Q: What is the target, and where does the binder sit on it?

A: It is an addiction module toxin of the RelE/StbE family, from the Terrabacteria group. The binder, an antibody Fv, is modelled against a mostly helical surface and a neighbouring strand. All structures and binding effects here are computed, not measured.

Q: The target sequence is: MKVVWNNRFKRAFKKLIKKNHELQNKITTVLILLSEDPFTPSLKSHKLTGNLSELWSCSVSYDCRIIFTFSQDKNSEESLIILVDIGSHDEVY

The starting binder is: VH: QVQLQQSGAELARPGASVKLSCKASGYTFTDYAISWVKQRTGQGLEWIGENALTMDLIYHNEKFRGKATLTADKSSSTAYVQLSSLTSEDSAVYFCARAVFLGYLDYWGQGTLVTVSA VL: DVLMTQTPLSLPVSLGDQASISCRSSQSLQLAKGINQLEWYLQKPGQSPKLLIYKGSKRASGVPDRFSGSGSGTDFTLKISRVEAEDLGVYYCFQTLHQPRTFGGGTKLEIK

Modelled complex:
Amino acid sequence: MKVVWNNRFKRAFKKLIKKNHELQNKITTVLILLSEDPFTPSLKSHKLTGNLSELWSCSVSYDCRIIFTFSQDKNSEESLIILVDIGSHDEVY
Amino acid sequence: QVQLQQSGAELARPGASVKLSCKASGYTFTDYAISWVKQRTGQGLEWIGENALTMDLIYHNEKFRGKATLTADKSSSTAYVQLSSLTSEDSAVYFCARAVFLGYLDYWGQGTLVTVSA
Amino acid sequence: DVLMTQTPLSLPVSLGDQASISCRSSQSLQLAKGINQLEWYLQKPGQSPKLLIYKGSKRASGVPDRFSGSGSGTDFTLKISRVEAEDLGVYYCFQTLHQPRTFGGGTKLEIK
């Protein structure tokens, strides 16, 4: 799947890794895996409900999650993963 | 067609700095990353680091931290590596390569020869 | 750093022979079941490297089907079913799971 970065995700990601360079490598690994198979068991991906419907969450570490959604590229009909936000449970929910 | 066009050969003295360029065309520059790879004459390949343009982030090989500084100009679709405090150990061919999303290097530039001599 | 060991260092062949090149990593390159962050590149004399295989076994666009990659975890193999003159050069494996990303030392495929 192709992965698309939205601006909210980019800002949150830059803020996180300024505080913790080790987290950069962990996030990179999860993003590679997400692009291959978002439902790989270690990601613990699950769909969100209520006002966050159409959004999904996957695990990076103990207190770090990625919020994403699925979409389709109209021109190529390729499946897309849109990265929406990243952070702790309280920051992204 | 994807192309990475690198700048011409450099001749420099020890202690100087050089800045190498890699101009991308045929794709959306900020959708990919640019890796830099060093090859000394008759030797293997060594990964220097990567400018992950989609994240505005640099992945460093710590061996080259302080030696190689990776930058880019998004308006001209050009990536750069600046090599500082040059020594004879820095004499090599330097390649740029497009990195497909956090992974493999699918298109390579032609390489830039850097020669450091007294 | 993850050490990538290629064998042999030099592989003399006759045209039309099968060739087999090994790459061993000091740490597992398996990201998840069935997913390995291992690539193969060919550098022909006087040229830039070119991608042949990614994710251990997937052929890059335009790569002939005589090239195949296999293996998992720490042990990987590149096979060429019938060597042609255009296949001569140095083959490198490359891992992208662990930082820093590291190349193997190379295997030179050359005519006997």

How are their residues told apart?

A: H: and L: mark the binder's heavy and light chains, and target residues have no prefix. Numbering is sequential along each chain, not by an antibody scheme. Each round makes swaps in the parent, the best design so far.

Q: H:M55, in CDR-H2, rests against W5 and F13. With H:M55D, would the binder hold the target more firmly?

A: No, less firmly, the prediction says, so the parent stays. No reliable pose emerges, but a charged carboxylate is probably a poor substitute for methionine between aromatic rings.

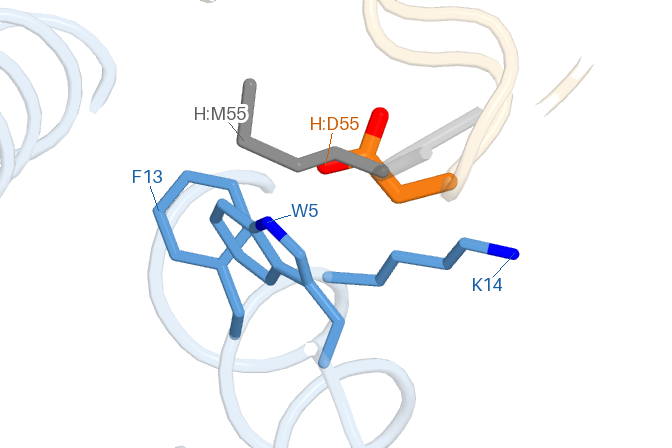
H:M55D laid onto the parent's pose near W5, F13 and K14, with the old side chain gray, the new one orange and target residues blue. Here and below, any dashes link polar atoms that lie close in one sampled model; the description keeps to bonds found in a majority of the models.

Q: L:I35, in CDR-L1, touches E36. What does L:I35V do to affinity?

A: Predicted affinity increases, and this becomes the parent. Valine, one carbon smaller, still touches E36, so the contacts leave the gain unexplained.

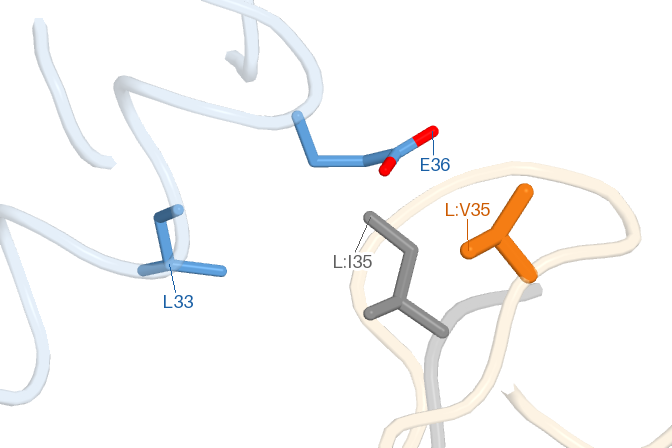
L:I35V beside the target's L33 and E36.

Q: H:L102 in CDR-H3 meets T28, L31 and I32; L:L31 in CDR-L1 meets I32, L33 and E36; L:T96 in CDR-L3 grazes I32. Does H:L102A/L:L31R/L:T96V give the target a stronger partner?

A: No, a far weaker one is predicted, with no dependable pose, and the set is dropped. Shrinking one leucine and replacing another with a charge may spoil the packing around I32, though no single swap can be blamed.

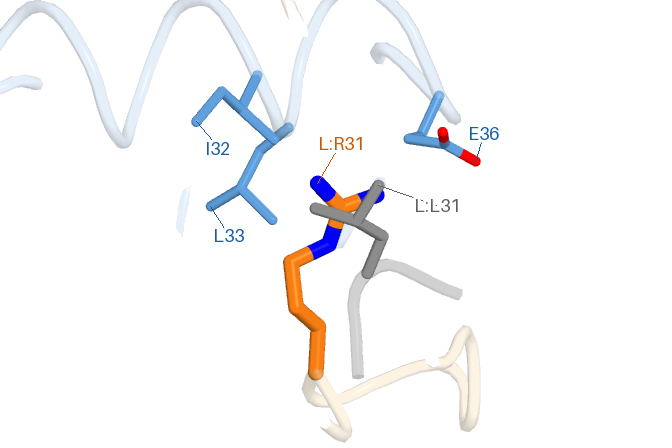
L:L31R with the target's I32, L33 and E36.

Q: In this parent, H:M55 touches W5, K10 and F13 and has a backbone hydrogen bond to K14. Does the H:M55L variant bind less well?

A: No, it is expected to bind about as well, and the parent stands. Leucine keeps all but the K10 contact, suggesting that another nonpolar side chain can serve where aspartate cannot.

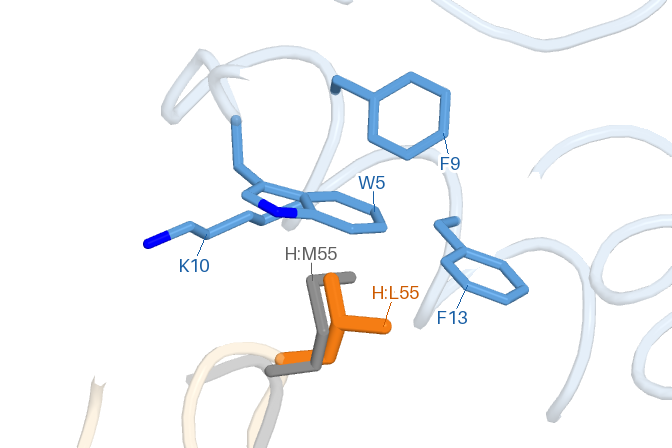
H:M55L among the target's W5, F9, K10 and F13.

Q: L:L31 lies against I32, L33 and E36. Would L:L31T alone give a firmer hold?

A: No, the computed hold is much looser, so leucine stays. The pose is uncertain, but threonine is probably too short and polar to cover I32 and L33.

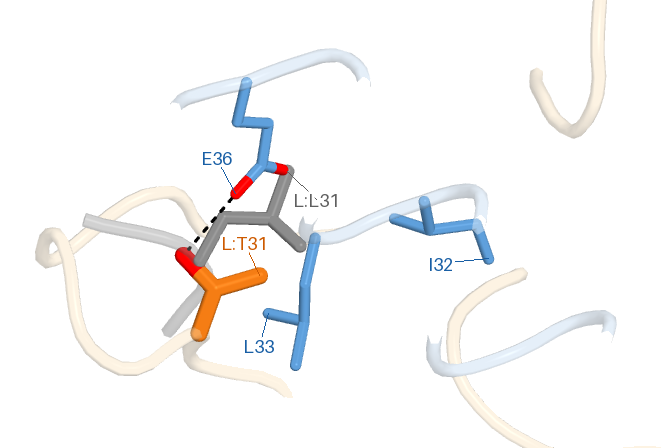
L:L31T near the target's I32, L33 and E36.

Q: H:T54, in CDR-H2, has a backbone hydrogen bond to K10. How does H:T54P affect affinity?

A: Modelled affinity rises, and the swap is carried forward. The bond survives; elsewhere H:R65 reaches H21 and L:L97 reaches T29, while H:M55 leaves F13. Proline restricts the backbone and may steady the loop in a useful shape.

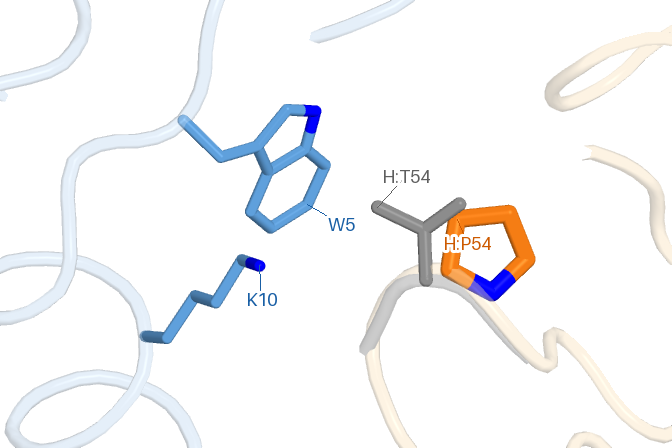
H:T54P beside the target's W5 and K10.

Q: H:P54 has that bond to K10, H:L102 touches T28 and I32, and L:A32 in CDR-L1 brushes E36. Does H:P54E/H:L102I/L:A32Y make a stronger partner?

A: No, a much weaker one in the prediction, so it is set aside. Glutamate keeps the bond and adds W5, isoleucine keeps both contacts, and tyrosine meets L33 and T40. However, H:R65 loses H21, L:L31 loses E36, and L:L97 loses a backbone hydrogen bond to T29. Removing proline or adding bulk may shift the loops, but the effects cannot be separated.

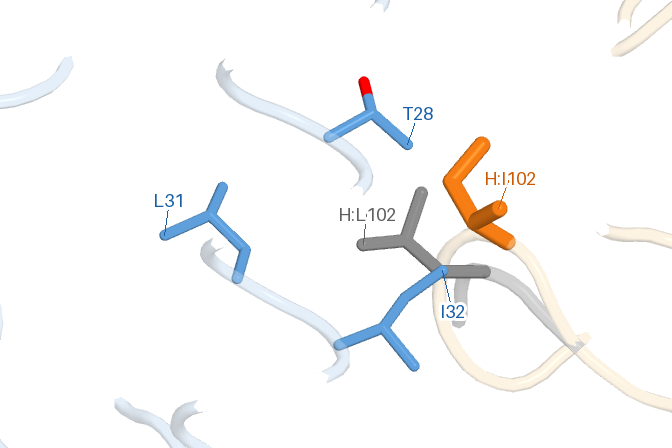
H:L102I with the target's T28, L31 and I32.

Q: H:M55 now touches W5, L:L31 meets I32, L33 and E36, and L:Q99 in CDR-L3 meets N25. Does H:M55I/L:L31I/L:Q99F bind less well than the parent?

A: No, predicted binding is about equal, and the parent is kept. Those contacts persist, H:I55 adds a backbone hydrogen bond to K14, and L:F99 adds T28. The H:D56 salt bridge to K14 and the H:R65 contact with H21 disappear, so gains and losses may cancel.

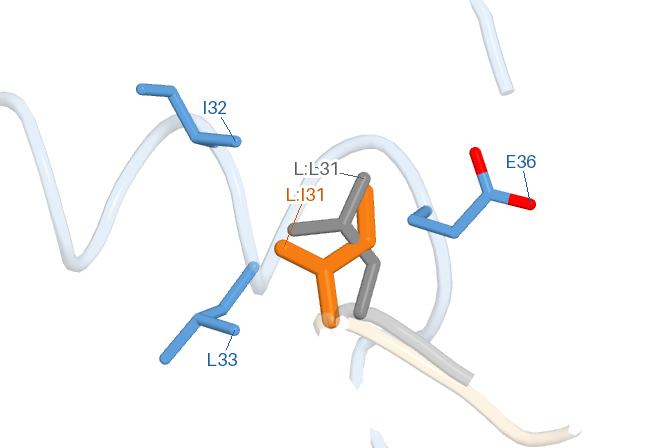
L:L31I against the target's I32, L33 and E36.

Q: H:F101, in CDR-H3, leans on W5. Would H:F101I grip the target more firmly?

A: No, about as firmly in the model, and phenylalanine remains. Isoleucine makes no lasting target contact, and H:R65 leaves H21, so the ring's contact with W5 seems to matter little in this parent.

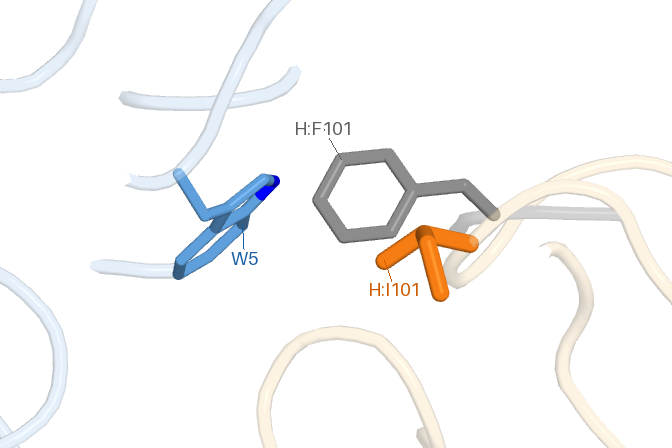
H:F101I near the target's W5.

Q: L:Q99 touches N25. What is the effect of L:Q99F by itself?

A: Computed affinity increases, giving a new parent. The ring spans N25 and T28, probably covering more of the helix, although H:D56 loses its salt bridge to K14. The accompanying isoleucine swaps may have masked this benefit earlier.

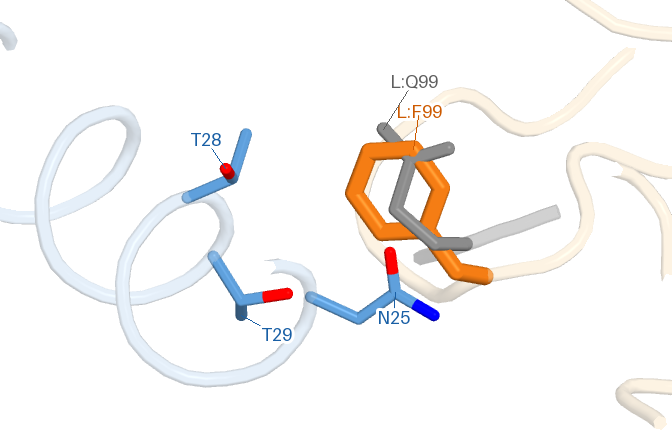
L:Q99F with the target's N25, T28 and T29.

Q: H:V100, in CDR-H3, has no consistent contact with the target. Does H:V100F make a stronger partner?

A: No, a far weaker one is expected, and valine stays. Phenylalanine does not engage the target either, while L:L31 loses a backbone hydrogen bond to T40 and L:L97 leaves L33. The added bulk may disturb neighbouring loops in this parent.

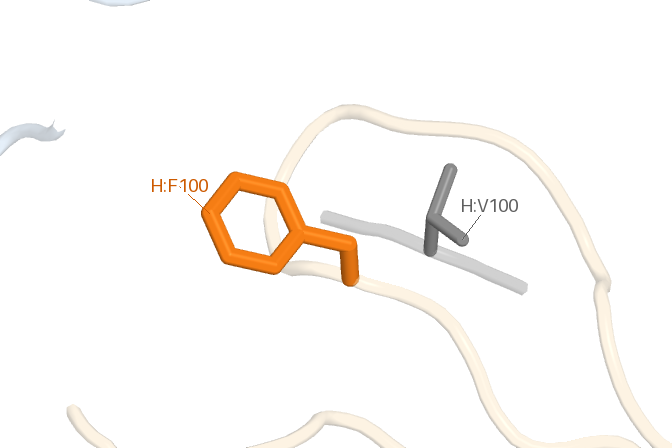
H:V100F, with no target residue close enough to be drawn.

Q: H:M55 touches W5 and K10, with a backbone hydrogen bond to K14. H:L57 in CDR-H2 lies on F13 and I17, and L:K33 in CDR-L1 has no stable contact. Does H:M55L/H:L57Y/L:K33N bind less well?

A: No, it is predicted to bind better, and all three swaps enter the parent. H:L55 fits against W5, F9 and F13, H:Y57 keeps F13 and I17 while hydrogen bonding to Q24, and L:N33 meets L33. H:P54 gains W5, and H:D56 gains a salt bridge to K10 and a backbone bond to K14. H:I58 loses a backbone bond to Q24, and L:L31 loses E36 and T40. Tyrosine plausibly suits a nonpolar patch with a polar rim, though its share is not isolated.

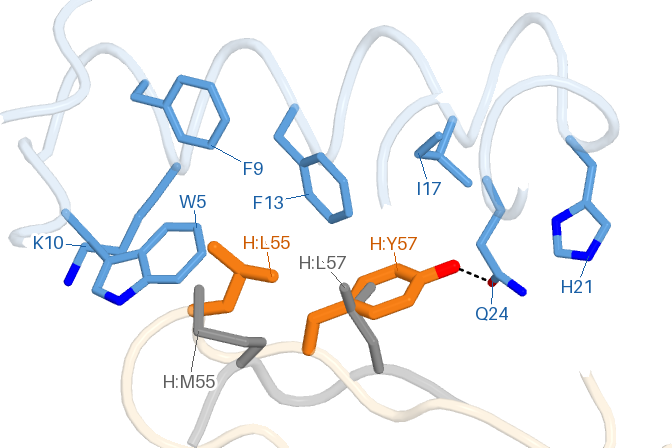
H:M55L/H:L57Y among the target's W5, F9, F13, I17 and Q24.

Q: H:Y57 engages F13, I17 and Q24, L:N33 touches L33, and L:L97 in CDR-L3 skims T29. Would H:Y57L/L:N33I/L:L97N hold on more firmly?

A: No, far less firmly by prediction, so the parent is unchanged. There is no trustworthy pose to read. Leucine lacks the hydroxyl for bonding to Q24, but either light-chain swap could also contribute.

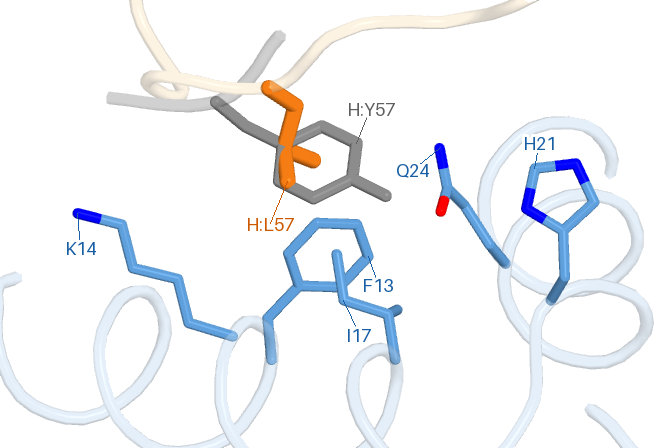
H:Y57L near the target's F13, I17 and Q24.

Q: H:L102 sits on T28 and I32. How does affinity respond to H:L102W?

A: There is no discernible predicted effect, and the swap is not kept. Tryptophan holds both contacts and adds W5 and the target's L31. There seems to be room here, but little reward for filling it.

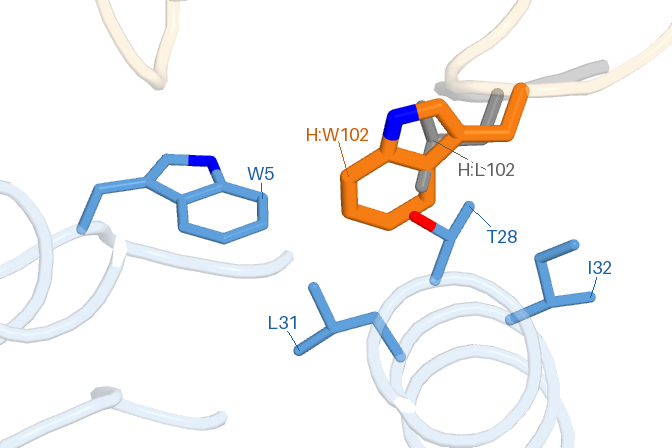
H:L102W with the target's W5, T28, L31 and I32.

Q: H:V100 still lacks a regular contact, H:L102 touches T28 and I32, and L:V35 only grazes E36. Does H:V100F/H:L102T/L:V35Q give the target a stronger partner?

A: Yes, a stronger one as modelled, and it becomes the parent. H:T102 meets I32 and E36, L:Q35 rests on E36, and L:N33 gains T40, while L:L31 leaves I32. The polar side chains may suit the surroundings of E36. H:F100 still makes no steady contact, and its earlier penalty is apparently relieved or outweighed in this setting.

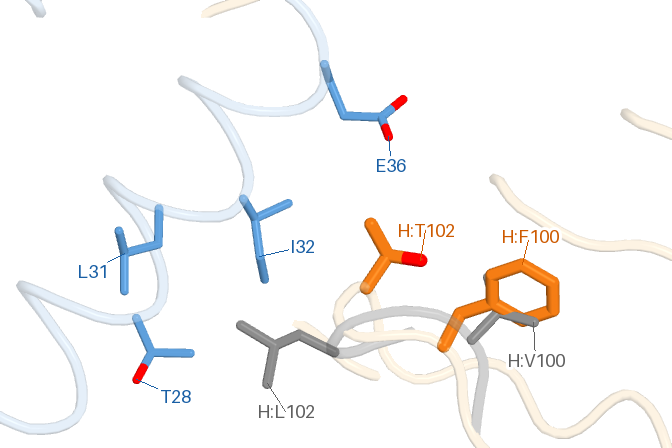
H:V100F/H:L102T with the target's T28, L31, I32 and E36.

Q: H:L55 touches W5, F9 and F13, H:Y57 touches F13 and I17 and bonds to Q24, and H:T102 meets I32 and E36. Does H:L55M/H:Y57L/H:T102P bind less well?

A: Yes, much less well, according to the prediction, and it is discarded. The swapped positions lose F9, Q24 and E36 respectively, and H:F101 loses I32. H:P54 regains its bond to K10 and L:L31 regains I32, apparently without making up for losses spread over both heavy-chain loops.

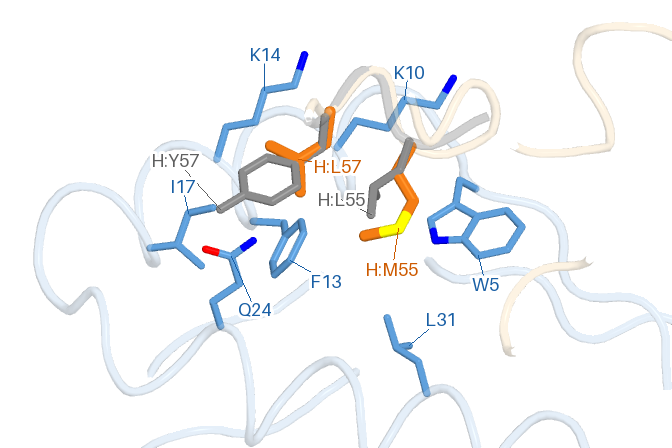
H:L55M/H:Y57L among the target's W5, F13, I17 and Q24.

Q: Which design is best overall?

A: The current parent, predicted to bind far better than the start, with a confidently modelled interface. It carries H:T54P/H:M55L/H:L57Y/H:V100F/H:L102T and L:K33N/L:I35Q/L:Q99F.

Its sequence is: VH: QVQLQQSGAELARPGASVKLSCKASGYTFTDYAISWVKQRTGQGLEWIGENALPLDYIYHNEKFRGKATLTADKSSSTAYVQLSSLTSEDSAVYFCARAFFTGYLDYWGQGTLVTVSA VL: DVLMTQTPLSLPVSLGDQASISCRSSQSLQLANGQNQLEWYLQKPGQSPKLLIYKGSKRASGVPDRFSGSGSGTDFTLKISRVEAEDLGVYYCFQTLHFPRTFGGGTKLEIK

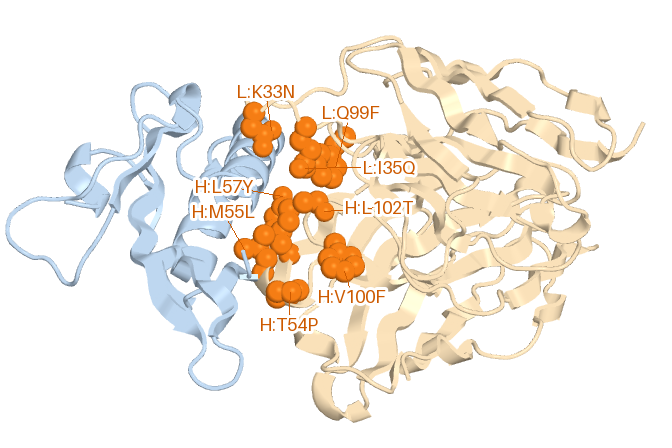
The final complex, with the target pale blue, the binder pale orange and side chains that differ from the start as orange spheres.

Q: What does this target want from a binder?

A: The predictions favor nonpolar cover for W5, F9, F13 and I17, supplied by H:L55 and H:Y57, with the tyrosine also bonding to Q24. Nearby, H:D56 pairs with K10 and H:Y59 bonds to T28. They favor proline at H:54 and an aromatic ring at L:99 over N25 and T28, each supported by a single swap.

Further along, H:F101 covers I32 and L:L31 covers L33, while polar H:T102 and L:Q35 join the L:K55 salt bridge around E36. The gains involving H:55, H:57, H:100, H:102, L:N33 and L:Q35 come only in combinations, so these are best kept together.

The predictions argue against aspartate at H:55, a short polar side chain at L:31, and a lone bulky swap at H:100. Both sets that return H:Y57 to leucine also fare badly, and extra bulk at H:102 brings no expected gain.